Engineer: The target is an HTH crp-type domain-containing protein from Gammaproteobacteria.

Target sequence: MIALLEDVTFSAIDTRLSKVLLAEESGIITLTHQELATKLGSAREVISRHLKRFEAYGWVSLNRGTVTLLDTEALGKIADKH

Starting nanobody, numbered sequentially like the target: EVQLVESGGGLVRAGGSLRLSCAASLRSPDLRIHSMGWFRQDPGKEREFVAAIAWSSGSTSYPDSVKGRFTISKDNARNAVYLQMNNLKPEDTAVYYCAVLTRRSGSSRYPLYWGQGTQVTVSS

Folding the sequences together gives this model.
Amino acid sequence: MIALLEDVTFSAIDTRLSKVLLAEESGIITLTHQELATKLGSAREVISRHLKRFEAYGWVSLNRGTVTLLDTEALGKIADKH
Amino acid sequence: EVQLVESGGGLVRAGGSLRLSCAASLRSPDLRIHSMGWFRQDPGKEREFVAAIAWSSGSTSYPDSVKGRFTISKDNARNAVYLQMNNLKPEDTAVYYCAVLTRRSGSSRYPLYWGQGTQVTVSS
Repeated sequence: MIALLEDVTFSAIDTRLSKVLLAEESGIITLTHQELATKLGSAREVISRHLKRFEAYGWVSLNRGTVTLLDTEALGKIADKH
Repeated sequence: EVQLVESGGGLVRAGGSLRLSCAASLRSPDLRIHSMGWFRQDPGKEREFVAAIAWSSGSTSYPDSVKGRFTISKDNARNAVYLQMNNLKPEDTAVYYCAVLTRRSGSSRYPLYWGQGTQVTVSS
């Protein structure tokens, strides 16, 4: 976990995406990648790429129609950095 | 350390109803249910969200494809979740998986566990 926080490859899109994901109490965000892109003023492909990176870190689980939060501390630190 | 037992799948004609059940056994005393849900998957396709319920508030979510036809509910005492599926359509045919998002006291991590799945087949 500490190594992930020391990697400053995260952008302003990562910060805004993390904030949107953390707003859902259930930990299961039922927005599509397109809906997230619209909320963030970005393209669907960009949001998909960022979400896949979060999945690779083990912070979320991706299924059709949802993003499930697995690590709120990691996302919270990104949400606070930008 | 988490076991999910699903039941209630089967074969039903279009327009029919089924009720799925899933009970969670948590083997660690500091592990709690945060939310539970149902997902479904056809062979060769990605797993698709069907329904979720937040354990504390009881708040529910559904995709448009099942909204109005499927209802998720819970029984806190049994650590169980149910999916009432009404007005079933052939496109609802899939293996249905129960999922539980858990949390340990004081942790920011939410381990996700999956059941082994139960087949639902809707014939025309």

Analyst: The structures and binding effects here, however plausible, are computed rather than measured.

Engineer: Binder Ser35 hydrogen-bonds to the target's Ser26 backbone and touches Ile28, while Leu101 rests against target Gly27 and Thr68. What is your best estimate for p.Ser35Lys/p.Leu101Asn?

Analyst: Much weaker binding, by this estimate, with no reliable complex. Lysine may crowd the interface, or asparagine may sacrifice nonpolar contact.

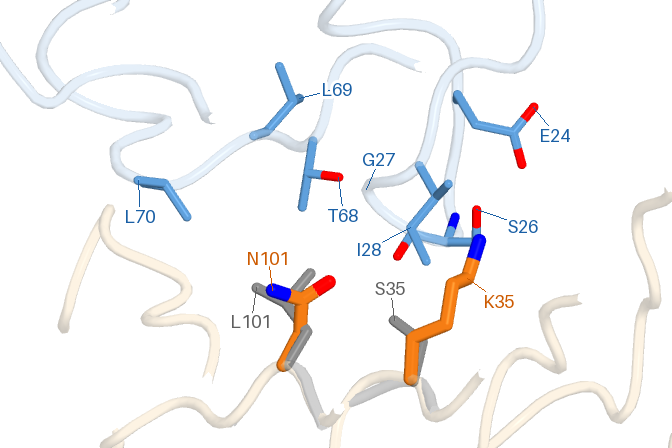
p.Ser35Lys/p.Leu101Asn on the earlier pose near target Ser26, Ile28 and Thr68, with old side chains gray, new ones orange and target residues blue. The close-ups each come from a single predicted structure, whose polar contacts are dashed; the description keeps to bonds found in a majority of the models.

Engineer: Ser61, in the binder's CDR2, touches target Thr30. Does p.Ser61Glu weaken or strengthen binding?

Analyst: It is predicted to weaken it greatly, leaving the docking uncertain. Glutamate may be too long here.

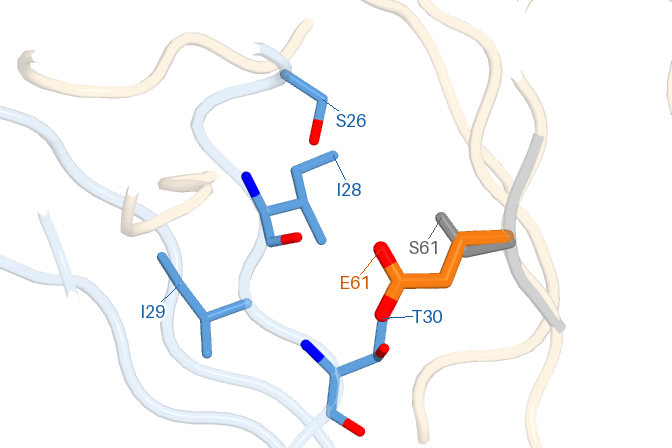
p.Ser61Glu on the earlier pose near target Thr30.

Engineer: Binder Ala52 touches target Ile28, and Arg109 forms a salt bridge with target Asp71. Would you expect p.Ala52Phe/p.Arg109Met to loosen the hold?

Analyst: Yes, sharply, and no convincing complex is predicted. Methionine cannot form that bridge, and phenylalanine may be too bulky.

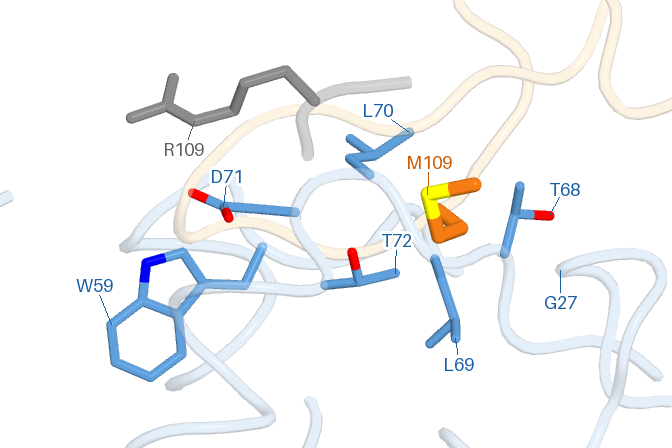
p.Arg109Met on the earlier pose near target Asp71.

Engineer: Binder Ser57 hydrogen-bonds to target Glu25, and Ser108 to target Thr72 and Glu73. Does the p.Ser57Gly/p.Ser108Ile variant hold on as well?

Analyst: No, far less well in the prediction, with no dependable placement. Both hydroxyls disappear, possibly costing polar contacts.

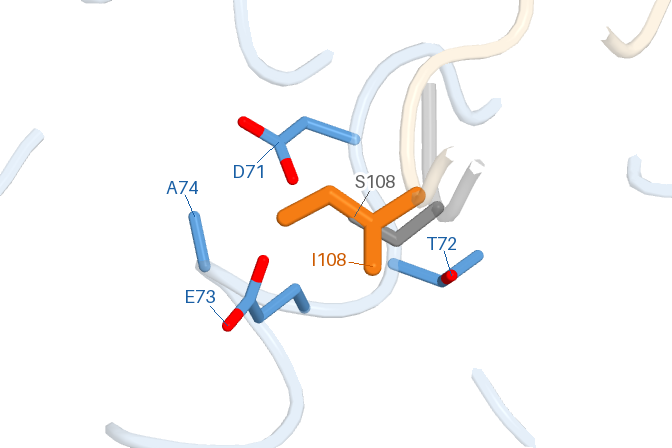
p.Ser108Ile on the earlier pose near target Thr72 and Glu73.

Engineer: In CDR3, binder Ser108 and Arg109 engage the target from Asp71 to Glu73. Tell me plainly whether p.Ser108Thr/p.Arg109His helps or harms.

Analyst: It harms predicted binding. Threonine keeps serine's contacts, whereas histidine touches Asp71 without a salt bridge. That loss is the likelier cause, though it isn't isolated.

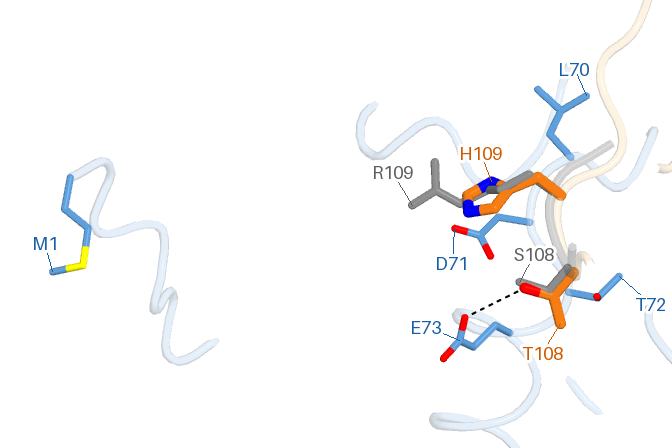
p.Ser108Thr/p.Arg109His near target Asp71, Thr72 and Glu73.

Engineer: Binder His34, in CDR1, hydrogen-bonds to the target's Glu25 backbone and touches Ser26; binder Ser56 only grazes Glu25. How do you estimate p.His34Lys/p.Ser56Phe affects binding?

Analyst: It strengthens it, by this estimate, and becomes the working design. Lys34 keeps histidine's contacts, Phe56 makes no lasting one, and binder Tyr110 gains target Leu69. Lysine's charge may suit this acidic loop, but neither substitution can take the credit alone.

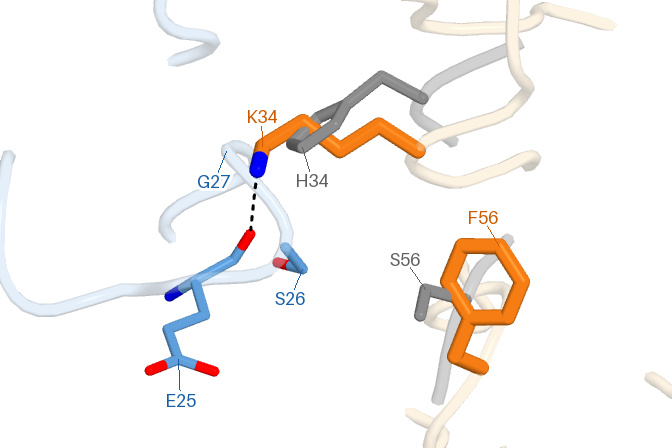
p.His34Lys/p.Ser56Phe near target Glu25 and Ser26.

Engineer: Binder Tyr110 lies against target Leu69, Leu70 and Thr72, pairing backbones with Leu70. Does p.Tyr110Phe weaken or strengthen binding?

Analyst: It strengthens predicted binding and joins the working design. The ring's contacts persist, so this largely nonpolar patch probably prefers it without the hydroxyl.

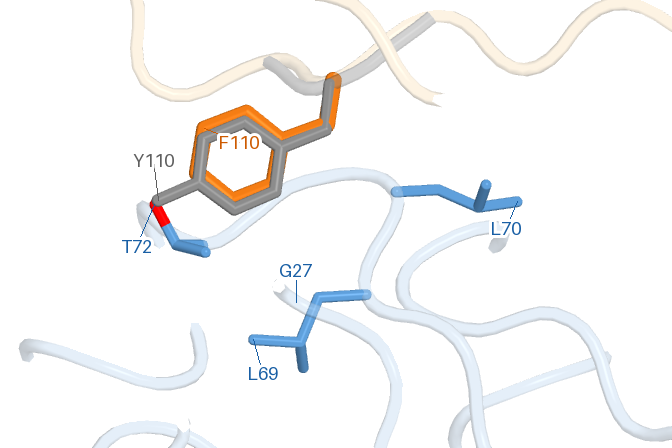
p.Tyr110Phe near target Leu69, Leu70 and Thr72.

Engineer: Binder Lys34 contacts target Glu25 and Ser26, and Phe56 at most brushes Glu25. Would reverting both, p.Lys34His/p.Phe56Ser, loosen the hold?

Analyst: Yes, the modelled hold loosens greatly. Their own contacts hardly change, but binder Phe110 loses target Leu69 and Ser108 loses its hydrogen bond to target Asp71. The pair may act indirectly.

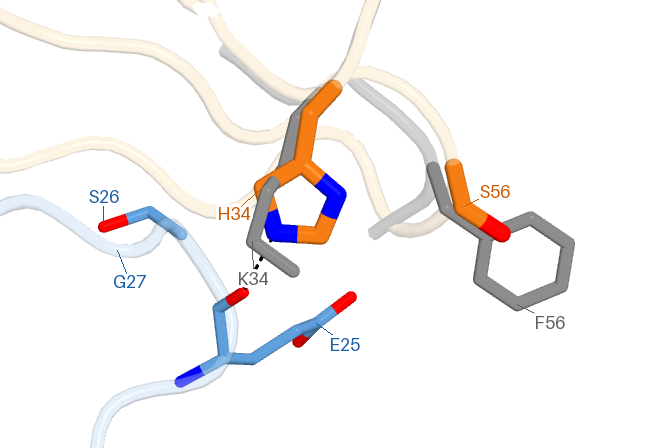
p.Lys34His/p.Phe56Ser near target Glu25 and Ser26.

Engineer: Binder Lys34 bonds to the target's Glu25 backbone, and Phe110 covers target Leu69, Leu70 and Thr72. Does p.Lys34His/p.Phe110Leu hold on as well?

Analyst: No, its predicted hold is far weaker. Both positions keep their partners, though binder Leu112 loses target Leu70. Losing the charge or the ring could matter; the contacts don't settle which.

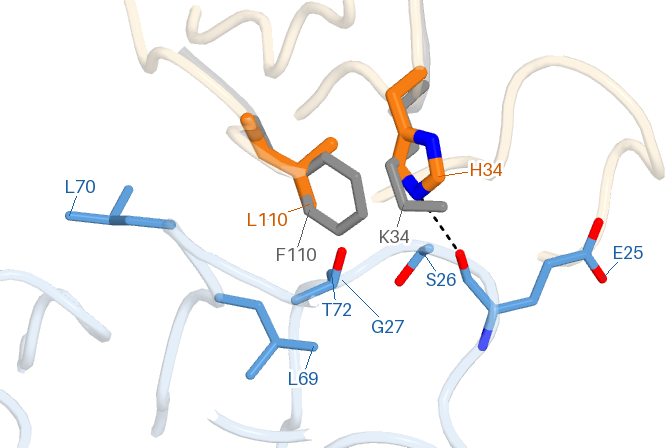
p.Lys34His/p.Phe110Leu near target Glu25, Leu69 and Leu70.

Engineer: Binder Lys34 and Ser35 hydrogen-bond to the target backbone at Glu25 and Ser26, respectively. Plainly, does p.Lys34Ser/p.Ser35Gly help or harm?

Analyst: It harms predicted binding severely, and no trustworthy complex emerges. Shrinking both may leave CDR1 too flexible, with little to offer that loop.

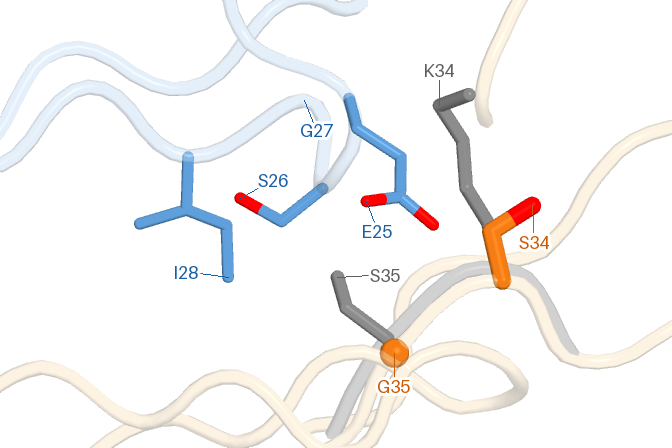
p.Lys34Ser/p.Ser35Gly on the earlier pose near target Glu25 and Ser26.

Engineer: Binder Asp30, in CDR1, has no persistent target contact. What is your estimate for p.Asp30Ser?

Analyst: Binding is about preserved, by this estimate, and the working design stays. Serine also makes no lasting contact, which probably explains the indifference.

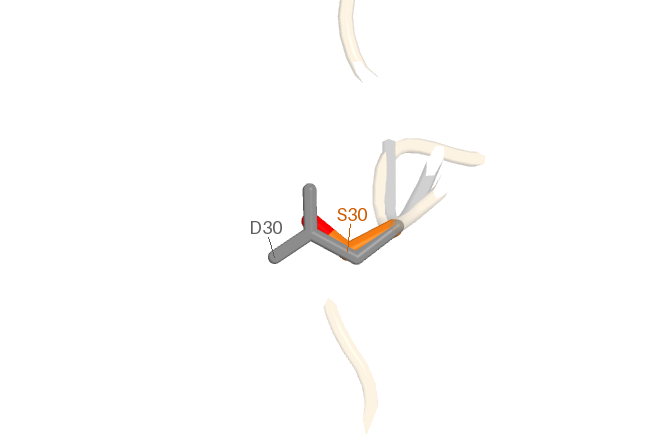
p.Asp30Ser, with no target residue close enough to draw.

Engineer: Binder Lys34 touches target Ser26 and bonds to Glu25's backbone. Does p.Lys34Pro weaken or strengthen binding?

Analyst: It is predicted to weaken it greatly, with no credible docking. Proline lacks both the charge and a backbone NH, and may distort CDR1.

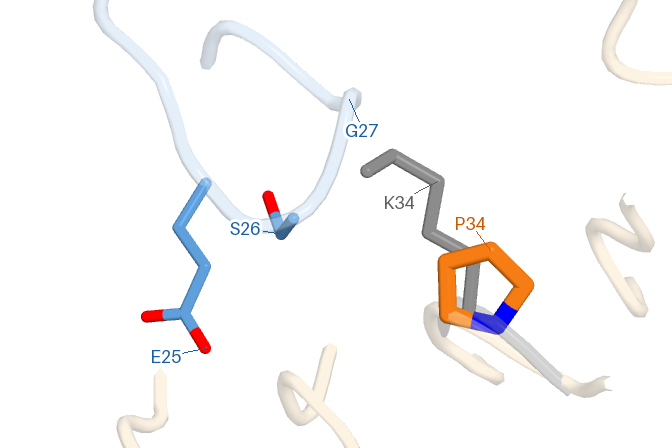
p.Lys34Pro on the earlier pose near target Glu25 and Ser26.

Engineer: Binder Ser61 sits against target Thr30. Would you expect p.Ser61Asp to loosen the hold?

Analyst: No, the predicted hold is about unchanged, and it isn't carried forward. Aspartate keeps the contact and adds a hydrogen bond to Thr30. Glutamate's earlier trouble may therefore be length rather than charge, although the background differed.

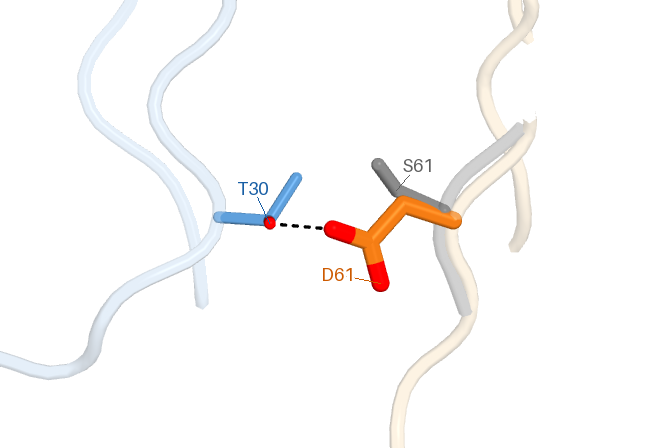
p.Ser61Asp beside target Thr30.

Engineer: Binder Phe56 skims target Glu25, and Arg109 pairs with target Asp71. Does p.Phe56Tyr/p.Arg109Ile hold on as well?

Analyst: No, far less well, as modelled. Tyr56 makes no stable contact, and Ile109 touches Asp71 without the salt bridge. Binder Ser108 also loses its bond to Asp71, so poorer pairing with that carboxylate is a plausible cause.

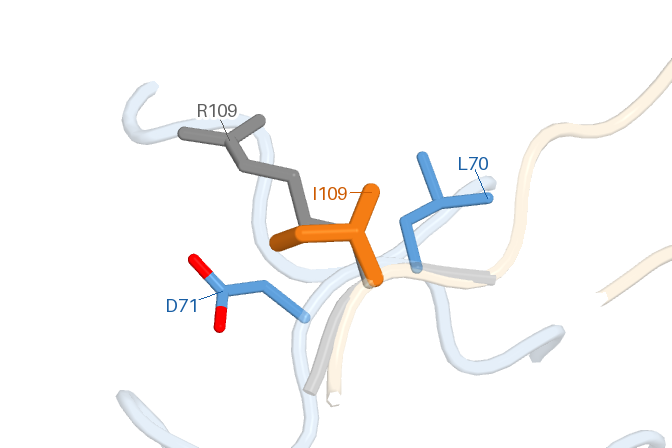
p.Arg109Ile near target Leu70 and Asp71.

Engineer: Binder Ala54 touches target Ser26, and Arg109 bridges to target Asp71. Tell me whether p.Ala54Tyr/p.Arg109Tyr helps or harms.

Analyst: It does great harm in the prediction, leaving no reliable complex. The bridge cannot form, and tyrosine may not fit alanine's space.

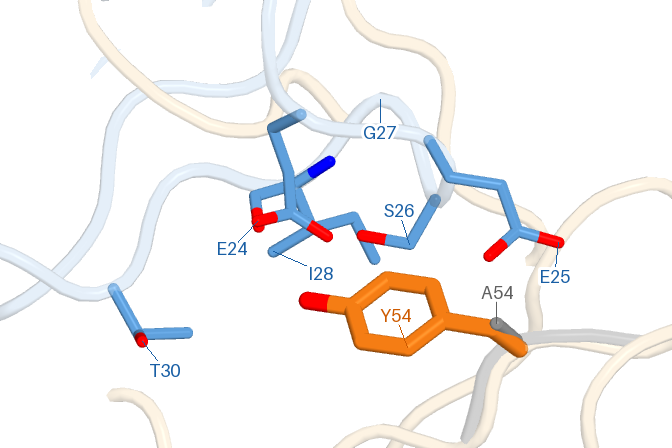
p.Ala54Tyr on the earlier pose near target Glu25 and Ser26.

Engineer: Binder Ser57 hydrogen-bonds to target Glu25, and Leu101 contacts target Gly27 and Thr68. Your best estimate for p.Ser57His/p.Leu101Thr?

Analyst: Much weaker binding, by this estimate. His57 keeps the hydrogen bond, but Thr101 only grazes Thr68, and binder Ser35 loses target Ser26. Threonine may be too short to fill leucine's place.

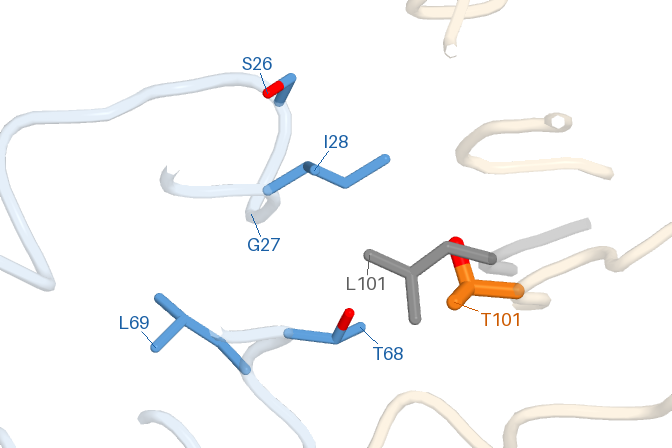
p.Leu101Thr near target Gly27 and Thr68.

Engineer: Binder Ser57 bonds to target Glu25, and Phe110 lies over target Leu69, Leu70 and Thr72. Does p.Ser57Ile/p.Phe110Asn weaken or strengthen binding?

Analyst: It weakens predicted binding greatly. Ile57 loses the hydrogen bond. Asn110 gains one to Leu69's backbone but stays snug only against Leu70, probably a poor trade for the ring.

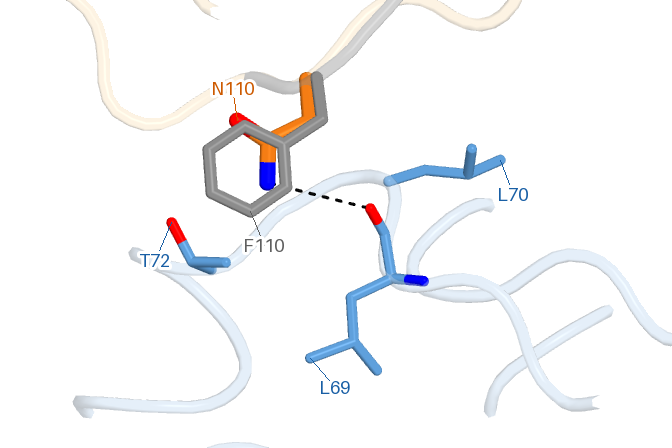
p.Phe110Asn near target Leu69, Leu70 and Thr72.

Engineer: With the same binder residues facing target Glu25 and the Leu70 patch, would p.Ser57Arg/p.Phe110Thr loosen the hold?

Analyst: Yes, greatly, according to the prediction. Arg57 gains a salt bridge to Glu25, and Thr110 bonds to the backbone of Leu69 and Leu70, but the ring's nonpolar contacts vanish. The new polar contacts apparently don't compensate.

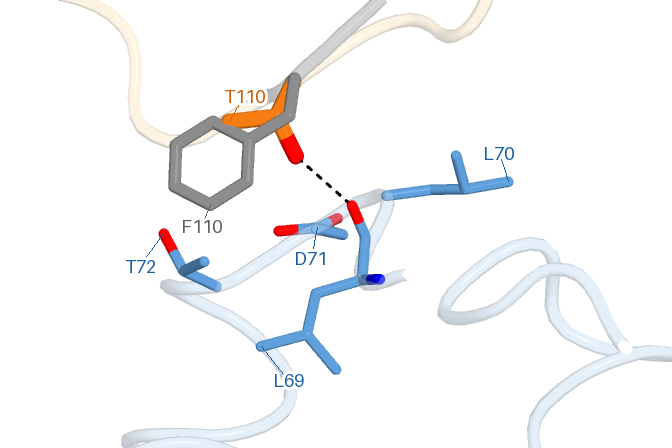
p.Phe110Thr near target Leu69, Leu70 and Thr72.

Engineer: Binder Ser35 touches target Ser26 and bonds to its backbone, while Ala52 now scarcely reaches target Ile28. Does p.Ser35Ala/p.Ala52Ile hold on as well?

Analyst: Yes, and even better in the prediction, so it becomes the working design. Ala35 trades Ser26 for Ile28, and Ile52 meets Ile28 and Thr30. Binder Leu101 also reaches Ile28, and Ser61 hydrogen-bonds to Thr30. Together the substitutions seem to build a nonpolar cluster around Ile28, outweighing the lost bond.

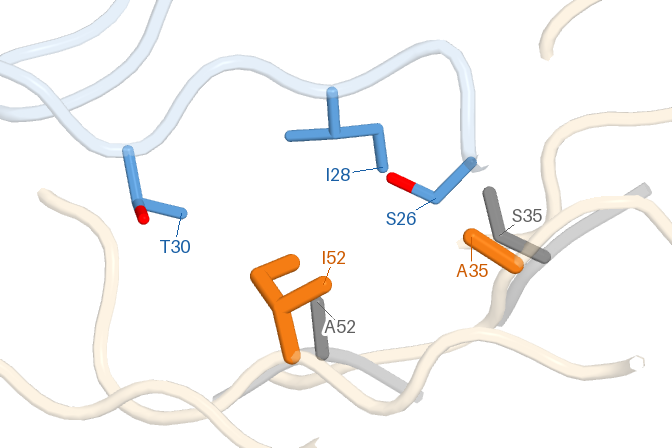
p.Ser35Ala/p.Ala52Ile near target Ser26, Ile28 and Thr30.

Engineer: Which design is best overall?

Analyst: That one, carrying p.His34Lys/p.Ser35Ala/p.Ala52Ile/p.Ser56Phe/p.Tyr110Phe. Its modelled interface is confident, and its predicted binding is far better than the start's.

Final sequence: EVQLVESGGGLVRAGGSLRLSCAASLRSPDLRIKAMGWFRQDPGKEREFVAIIAWFSGSTSYPDSVKGRFTISKDNARNAVYLQMNNLKPEDTAVYYCAVLTRRSGSSRFPLYWGQGTQVTVSS

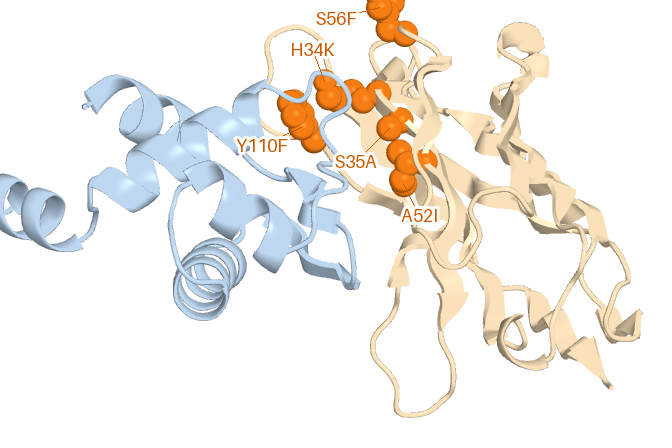
The final complex, with the target pale blue, the binder pale orange and side chains that differ from the start as orange spheres.

Engineer: What does this target want from a binder?

Analyst: The predictions favor nonpolar cover in two places. Around target Ile28, that means a small Ala35 with aliphatic Ile52 and Leu101 on the binder. Over target Leu69, Leu70 and Thr72, it means phenylalanine at binder position 110.

They also favor polar partners for the target's acidic stretches: binder Arg109 and Ser108 at Asp71, and Lys34 at Glu25, kept together with Phe56. Binder framework residues Phe39 and Glu46 through Phe49 hold the target from Asn63 to Thr66, though no substitution tests them. Binder position 30 accepts serine, and 61 accepts aspartate.

On the binder, the predictions argue against proline at 34 and glutamate at 61. Less certainly, since these come paired with other substitutions, avoid replacing Arg109, putting small polar residues at 101 or 110, or adding lysine at 35 or aromatic bulk at 52 or 54.